# An antibody against the helices and strands of a MarR regulator

Let's begin with a glutamine. It sits on a helix of our target, a MarR family transcriptional regulator from Aliikangiella, and both chains of our antibody Fv reach for it.

Here is the target: MSIETKLLRLNRYLNMTAQNAEISAARFDVLRIIQEKNPVTLRQLCDIQGVSMPTMSKLVDELQKDNLVIRAQSKDDGRQRWIVPTQKGLQIFAEAALASKEKWEKKLGDLSKEQQQTLLESLDLLLERLSTS

And here is the starting design: VH: QVQLVQSGPEVKKPGTSMKISCKASGFTFSNLNIQWVRQARGQRLEWIGWILVKSGYTNYAQKFQERVTITRDMSTSTAYMELSSLRSEDTAVYYCAAKSLYSPAFDYWGQGTLVTVSS VL: DIQMTQSPSSLSASVGDRVTITCRASQSISRGLNWYQQKPGRAPKLLIYAISYLRSGVPSRFSGSGSGTDFTLTISSLQPEDFATYYCQQSYEAPLTFGQGTKLEIK

Folding the sequences together gives this model.
């Protein structure tokens, strides 16, 4: 029970710390997935994020309007479109990621190397368990 | 140790093509953005294009769009840049540079490849 | 394309001097401003990224500042090994563009 409650609180905090001057938490998370999963389709983004096609399509359209992503035609299926980052998208994501890293360093920077390693190992265990069905 | 090793110098005649290799070692190759930049003697650095290694998706400067092809080979962790229809003004040192998709501080350059275009 | 203009084109200074090099972008580039050092016959070396972040291993005498379109590289106490050409580079939009360079010569 304590783990679940801690995860819910951690999730809320993580959403708040993704904020920055250039990009919202929602846009930051979608850009992260696009970069980690490239190439990725709109359907795959929907599946990963657990949101409807219209919701994700609107967000991707907004990102494209801001020149953060483009829709590229798949070489294998001319009707399938890939979502790929632009240079601006890579830059804006990098800025947001750097700001997030600074916030975490302020929170965790006084922990010993042993304490940080213990946290990493615990998180690795949780991520491993959560990634199995 | 991380490094990028480029193929050796080339002397080419106008109208031909050249292809430079850039072998990455010590990296998770699929996580890289490989960029290509050239520098003619006494000139500023000029960006040619990049490849997202995982997808193979490329982006080229408009100046080079009709003549450049950037590719990669996942099995050898090697990127390639081919420039066709060479002219004397293409004489330059060509660099590959590895960038991370995850860290702006991640920035590693190959040693450079001199390409000389003359008759 | 975003043009990057450096000033000065060359600079001569003595060991121990404070040196500043300026860079102007033709439009706002957010925080997508990097500084590179290049010595003759060598590939460029990243010194500073995102305007002001010092790359690991770069001496603390190097610093960057600025915002929007106007940026500055500062060397607080010049050392003999700082002889090089310095380039600003924007990473905000493709094509990535570099300044014309500032050649720093040490007296």
């Amino acid at each position: 029970m304590s783990i679940e409650t801690k995860l819910l609180r951690l999730n809320r905090y993580l959403n708040m710390t993704a904020q920055n001057a250039e990009i919202s938490a929602a846009r930051f998370d979608v850009l992260r997935i696009i970069q980690e999963k490239n190439p990725v389709t709109l359907r795959q983004l929907c599946d990963i994020q657990g949101v409807s096609m219209p919701t994700m399509s609107k967000l991707v359209d907004e990102l494209q309007k801001d020149n953060l992503v483009i829709r590229a035609q798949s070489k294998d299926d001319g009707r399938q479109r890939w979502i790929v980052p632009t240079q601006k998208g890579l830059q804006i994501f990098a800025e947001a990621a750097l700001a997030s890293k600074e916030k975490w360093e302020k929170k965790l920077g006084d922990l010993s190397k042993e304490q940080q390693q213990t946290l990493l190992e615990s998180l690795d265990l949780l991520l491993e368990r959560l990634s199995t069905s | 140790q991380v490094q990028l090793v480029q193929s050796g110098p080339e002397v080419k005649k106008p109208g031909t093509s050249m292809k430079i290799s850039c072998k990455a070692s010590g990296f998770t190759f699929s996580n890289l953005n490989i960029q290509w930049v050239r520098q003619a003697r006494g000139q500023r650095l000029e960006w040619i294009g990049w490849i997202l290694v995982k997808s193979g998706y490329t982006n080229y400067a408009q100046k080079f769009q009709e003549r450049v092809t950037i590719t990669r080979d996942m099995s050898t962790s090697t990127a390639y840049m081919e420039l066709s229809s060479l002219r004397s003004e293409d004489t330059a040192v060509y660099y590959c540079a590895a960038k991370s998709l995850y860290s702006p501080a991640f920035d590693y350059w190959g040693q450079g490849t001199l390409v000389t275009v003359s008759s | 394309d975003i043009q990057m203009t450096q000033s000065p084109s060359s600079l001569s200074a003595s060991v121990g001097d404070r040196v500043t090099i300026t860079c102007r972008a033709s439009q706002s580039i957010s925080r997508g401003l990097n500084w590179y050092q290049q010595k003759p016959g060598r590939a460029p070396k990243l010194l500073i990224y995102a305007i002001s972040y010092l790359r690991s291993g770069v001496p603390s005498r190097f610093s960057g500042s600025g915002s929007g379109t106007d940026f500055t590289l500062t060397i607080s106490s010049l050392q003999p090994e700082d002889f090089a050409t310095y380039y600003c580079q924007q990473s905000y939009e493709a094509p990535l563009t570099f300044g014309q360079g500032t050649k720093l010569e040490i007296k």

Every structure and binding effect here is a computed guess, presumably a sensible one, and nothing is measured. Numbering is sequential along each chain. Antibody residues carry VH or VL, and unprefixed residues belong to the target.

Our glutamine is Gln87. The helical surface continues through Gln91, Glu95 and Glu102, mostly facing VL, while VH covers the Asn38 loop and a hydrophobic patch on the strands. Each candidate is compared with the parent sequence, the best design so far.

## CDR-H2 and the loops across from it

Our first candidate combines VH Y57L with VL G32N. VH Tyr57 lies against the strand patch of Ile70, Ala72 and Val84, while VL Gly32 grazes Gln91 and Glu95. The pair ranks far lower, and no reliable pose emerges. Leucine may cover the patch less well than a flat ring, though either mutation could be responsible.

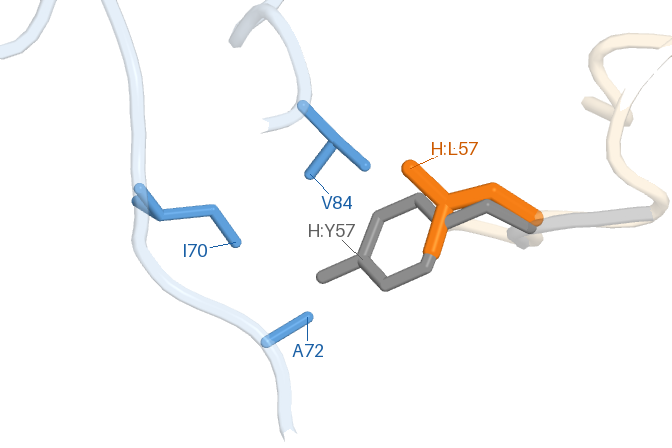
VH Y57L is overlaid on the parent pose beside Ile70, Ala72 and Val84, with the old side chain gray, the new one orange and target residues blue. In every panel, a dashed line is a polar contact in that particular model; the description keeps to bonds found in a majority of the models.

Next come VH K54Y and VL S91N. VH Lys54 hydrogen-bonds to the Glu36 backbone and rests on Asn38. VL Ser91 bonds to Gln91 and, through its backbone, to Gln87. Predicted binding is greatly reduced. We have no trustworthy new contacts, but both replacements add bulk that might disturb those bonds.

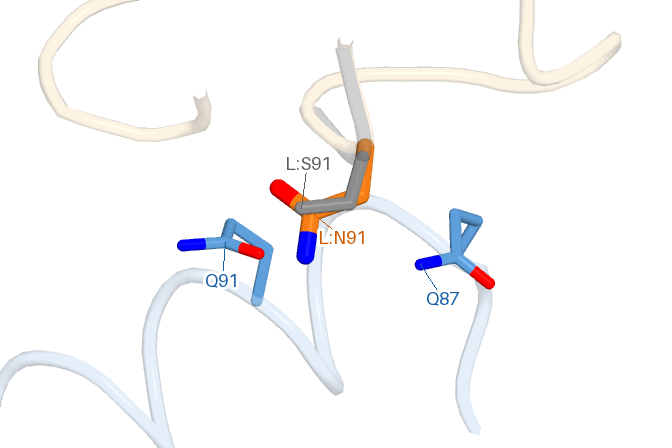
VL S91N is placed on the parent pose with Gln87 and Gln91.

Now consider VH L101M with VL R31E. VH Leu101 brushes Gln35, Asn38, Leu90 and Phe93, and VL Arg31 lies against Glu95, adding a backbone hydrogen bond. Predicted affinity is far lower, with the placement uncertain. Repulsion between the new glutamate and Glu95 is one plausible cause.

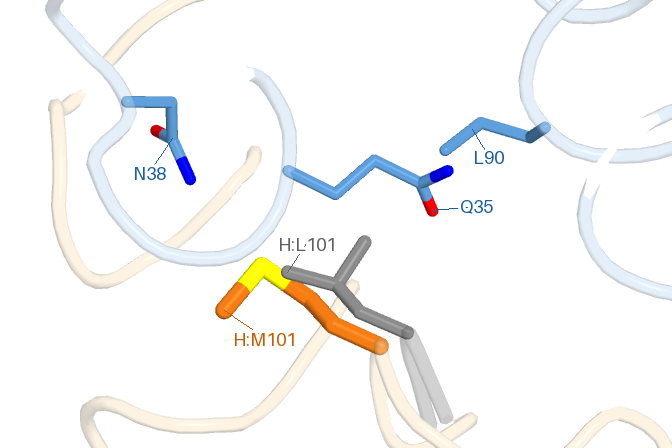
VH L101M appears on the parent pose near Gln35, Asn38 and Leu90.

VH S55V and VL S30D replace two serines. VH Ser55 nestles against Asn38 and Pro39, bonding to the former, and VL Ser30 bonds to Glu95. This candidate ranks much worse and finds no convincing pose. Perhaps valine's lack of a hydroxyl matters, or aspartate's charge beside Glu95.

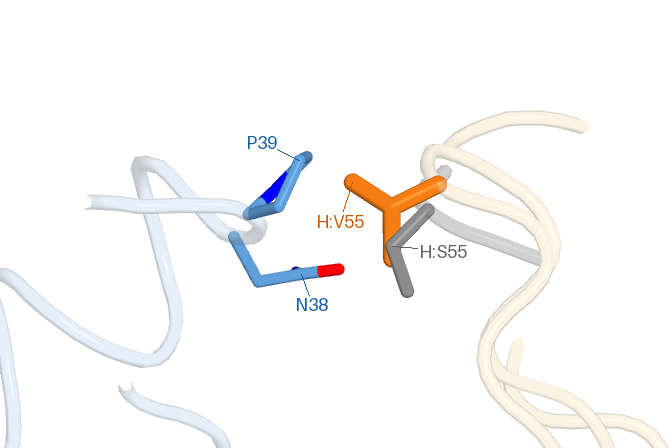
VH S55V is superimposed on the parent pose at Asn38 and Pro39.

What about VH W50H with VH Y57G? VH Trp50 hydrogen-bonds to Gln87, and VH Tyr57 covers the strand patch. The combination is predicted to be very harmful, leaving the complex poorly defined. Glycine presumably exposes the patch, and the smaller histidine may fall short of Gln87.

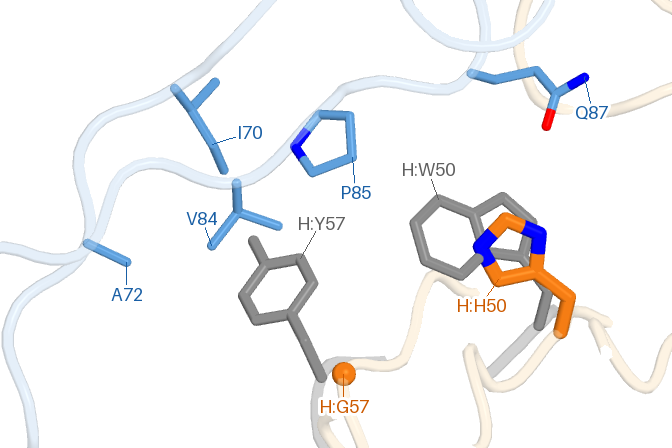
VH Y57G and VH W50H appear with Ile70, Ala72, Val84, Pro85 and Gln87.

## The helical face from Gln87 to Glu102

Take VL S30K with VL Y92D. VL Ser30 bonds to Glu95, while VL Tyr92 lies along Lys88 and hydrogen-bonds to it, including backbone to backbone. The candidate ranks far lower, without a dependable pose. The charges look complementary, but may not repay the loss of a ring against the lysine's hydrocarbon stem.

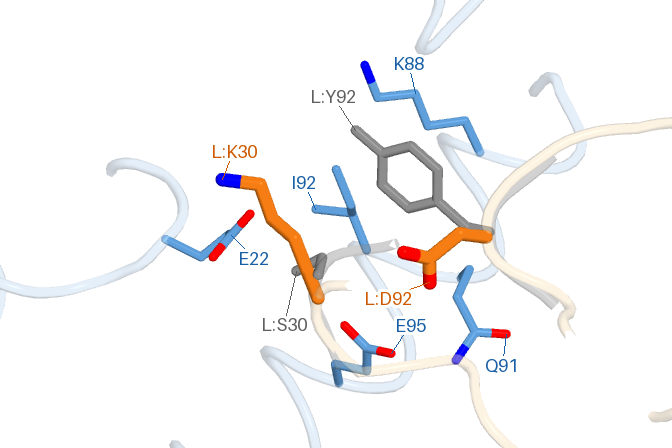
VL Y92D and VL S30K are shown with Glu22, Lys88, Gln91, Ile92 and Glu95.

VL S30G changes that same Glu95 partner, and VL L96F replaces a leucine resting on Gln87. Predicted binding is sharply reduced, and the new contacts are uncertain. Glycine gives up a hydroxyl, and phenylalanine could crowd our glutamine.

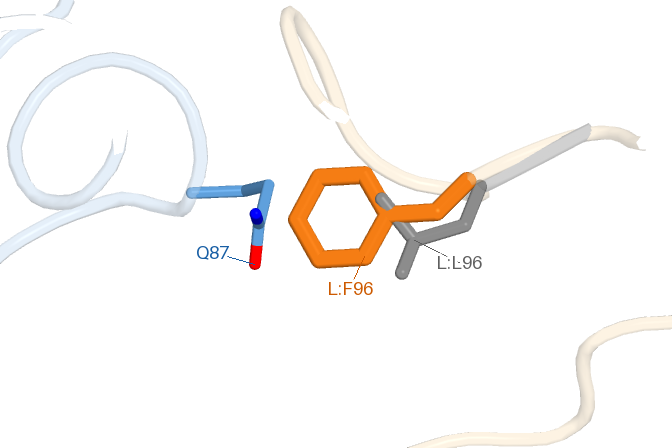
VL L96F is laid onto the parent pose beside Gln87.

With VH Y57I and VL S91Y, we revisit the tyrosine on the strands and the serine bonded to Gln87 and Gln91. This pair ranks far worse, with no settled pose. Hydrophobicity alone may be insufficient on the patch, or a ring may be too large for the serine's place.

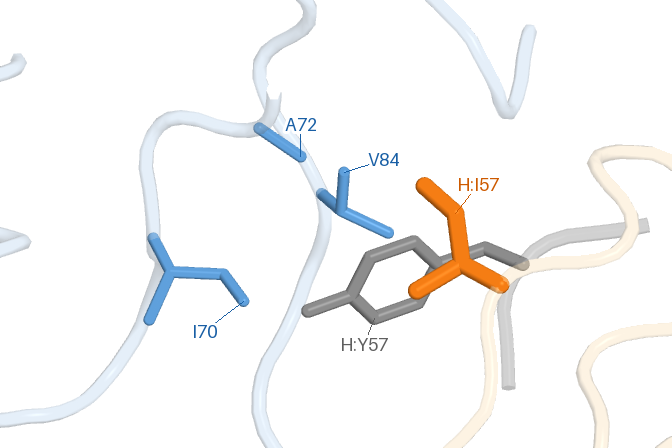
VH Y57I is shown with Ile70, Ala72 and Val84.

Next, VL R31N replaces the arginine on Glu95, and VL A50W replaces an alanine just reaching Leu98. Predicted affinity is much lower. Without a credible pose, we can only suspect lost charge attraction or too little room for tryptophan.

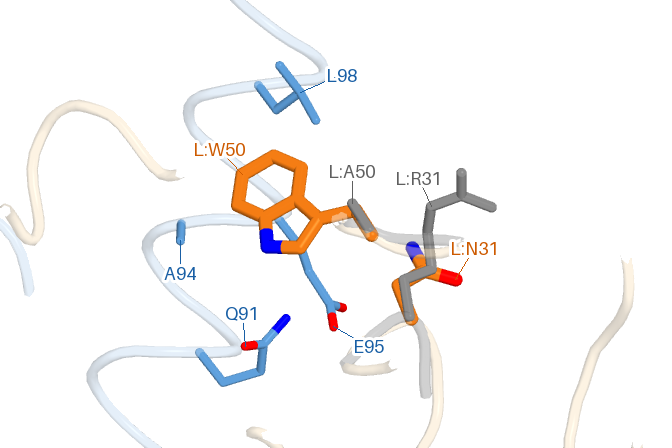
VL R31N and VL A50W are overlaid on the parent pose near Gln91, Ala94, Glu95 and Leu98.

Still working from the starting design, we come to VH K99R and VL S52R. Neither old residue touches the target consistently. This candidate ranks higher and becomes the parent sequence. VL Arg52 forms a salt bridge with Glu102, while VH Arg99 has no persistent contact. The bridge is a likely explanation, though neither mutation is tested alone.

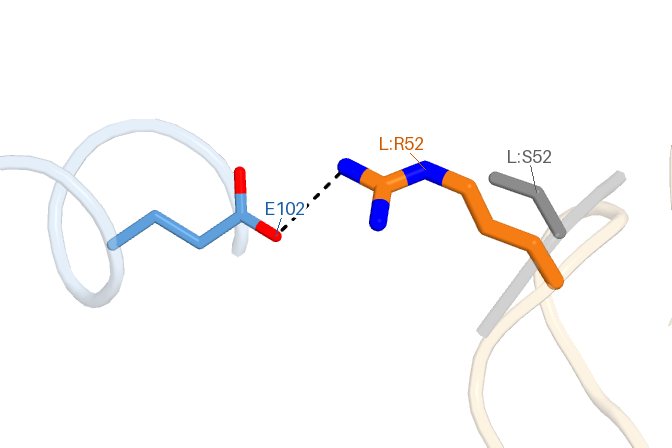
VL S52R is shown with Glu102.

On that background we try VL R31N and VL L96Q, at the residues lying against Glu95 and Gln87 respectively. They are predicted to be strongly harmful, and the pose shifts. Yet VL Asn31 keeps the Glu95 contacts, and VL Gln96 adds a hydrogen bond to Gln87. Those contacts don't explain the drop, although losing positive charge might.

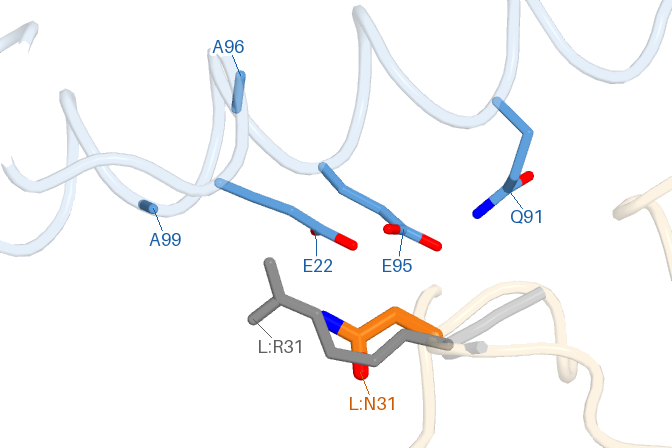
VL R31N appears with Glu22, Gln91, Glu95, Ala96 and Ala99.

## CDR-H3 and the surrounding loops

VH L101P and VH F106L both fall in CDR-H3. In the current parent, VH Leu101 touches Leu90 and bonds through its backbone to Gln35, while VH Phe106 has no lasting target contact. Predicted binding is improved, and both mutations are carried forward. Proline only grazes Gln35, but VH Arg99 now meets Leu90, and VH Tyr102 bonds to Glu36 and leans on Phe93. Together, the mutations may reshape the loop to its other residues' advantage.

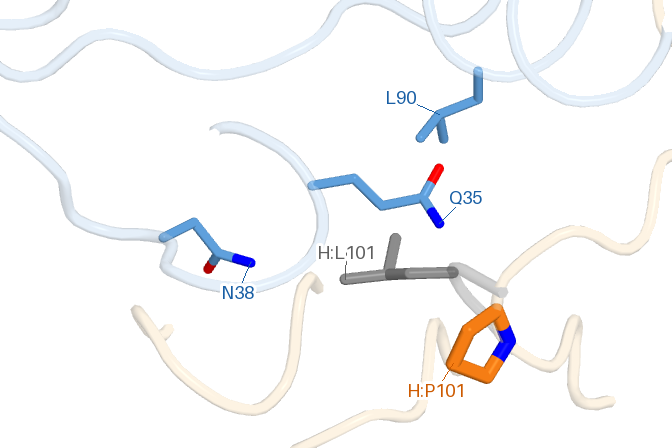
VH L101P is shown with Gln35, Asn38 and Leu90.

Now take VH K54R and VL S91T. The lysine contacts Glu36 and Asn38, and the serine Gln87 and Gln91. Predicted binding is essentially unchanged, so the parent sequence stays. VH Arg54 bonds to the Asn38 backbone instead and reaches Pro39, VL Thr91 keeps the serine's bonds, and VH Trp50 regains its starting bond to Gln87. Preserving the charge and the hydroxyl probably explains the tolerance.

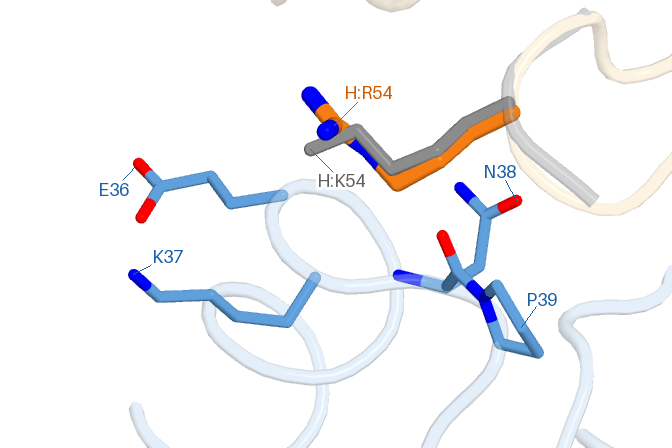
VH K54R appears beside Glu36, Lys37, Asn38 and Pro39.

VL G32N returns, now with VL Y53K. The glycine skims Gln91 and Glu95, while the tyrosine lies across Leu98 and Glu102, bonding to the latter. The candidate ranks lower. VL Asn32 bonds to Gln91, but VL Lys53 has no steady partner. The pose moves, adding VH contacts with Gln87 while VH Tyr102 loses its Glu36 bond and Phe93 contact, and VL Ser30 its Glu95 bond. The ring may have helped hold the antibody's orientation.

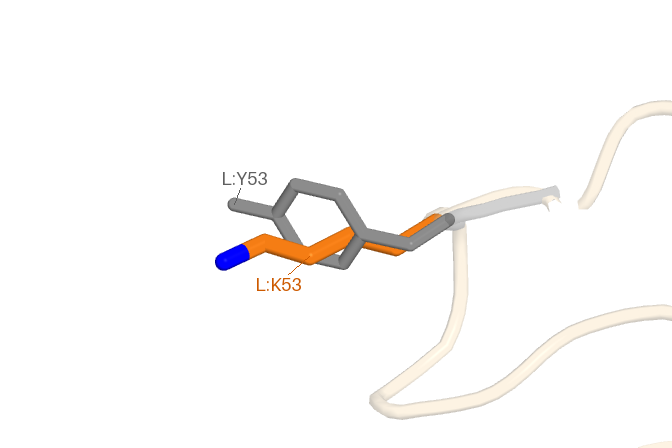
VL Y53K is shown with the parent antibody laid onto the new pose.

Then we have VL S91Y with VL A94V. The serine bonds to Gln87 and Gln91, and the alanine hardly reaches Gln87. Predicted affinity is far lower. VL Tyr91 rests on Gln91 and Glu95, bonding to the latter, VL Val94 meets Gln87, and the VH Pro101 backbone bonds to Gln35. However, VL Ser30 loses its Glu95 bond, and backbone bonds from VH Ser55 to Asn38 and VL Tyr92 to Lys88 disappear. Extra bulk may pry these neighbours loose.

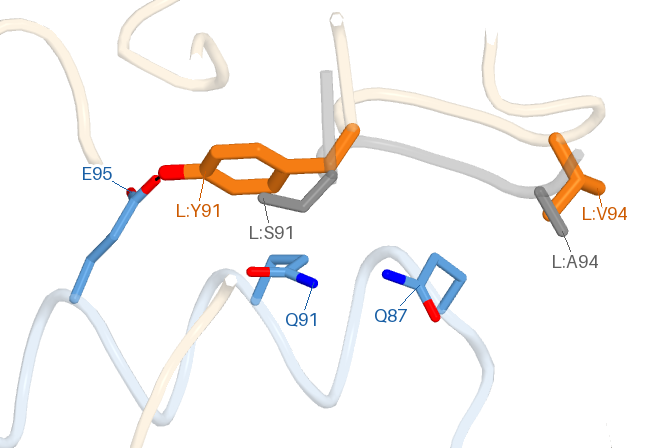
VL S91Y and VL A94V are shown with Gln87, Gln91 and Glu95.

## The whole interface

Our best design carries VH K99R, VH L101P, VH F106L and VL S52R. It ranks higher than the start, with moderate confidence in its predicted interface.

Here is its sequence: VH: QVQLVQSGPEVKKPGTSMKISCKASGFTFSNLNIQWVRQARGQRLEWIGWILVKSGYTNYAQKFQERVTITRDMSTSTAYMELSSLRSEDTAVYYCAARSPYSPALDYWGQGTLVTVSS VL: DIQMTQSPSSLSASVGDRVTITCRASQSISRGLNWYQQKPGRAPKLLIYAIRYLRSGVPSRFSGSGSGTDFTLTISSLQPEDFATYYCQQSYEAPLTFGQGTKLEIK

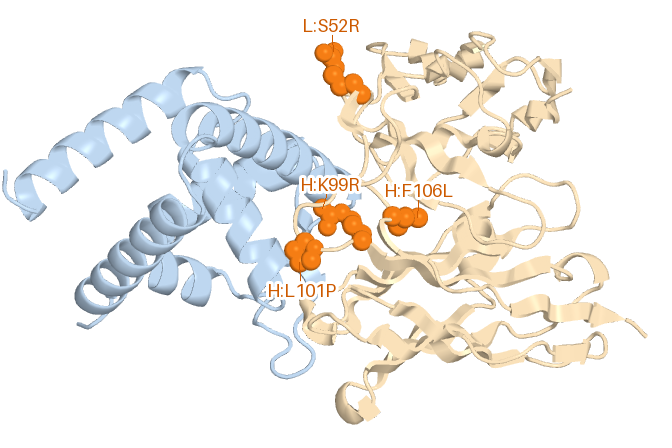
The final complex shows the target in pale blue and the antibody in pale orange, with side chains that differ from the start as orange spheres.

So what does this target want? Remembering that mutations always come in pairs here, the predictions favor keeping three aromatic residues: VH Tyr57 on the strand patch, VL Tyr92 on Lys88 and VL Tyr53 on Leu98 and Glu102. Around Gln87, they favor VL Leu96 and a small hydroxyl side chain at VL position 91. The Asn38 loop suits VH Ser55, with lysine or arginine at VH position 54.

Glu95 suits VL Ser30 and VL Arg31, which forms salt bridges with both Glu95 and Glu22 in the final model. VL Arg52 is less certain, since its Glu102 bridge is not among the final contacts. In CDR-H3, the favored loop carries VH Pro101 and VH Leu106, with VH Arg99 on Leu90 and VH Tyr102 on Glu36 and Phe93.

The predictions discourage combinations that remove the three tyrosine rings, put acidic side chains beside Glu95, or crowd Gln87, the glutamine where we began.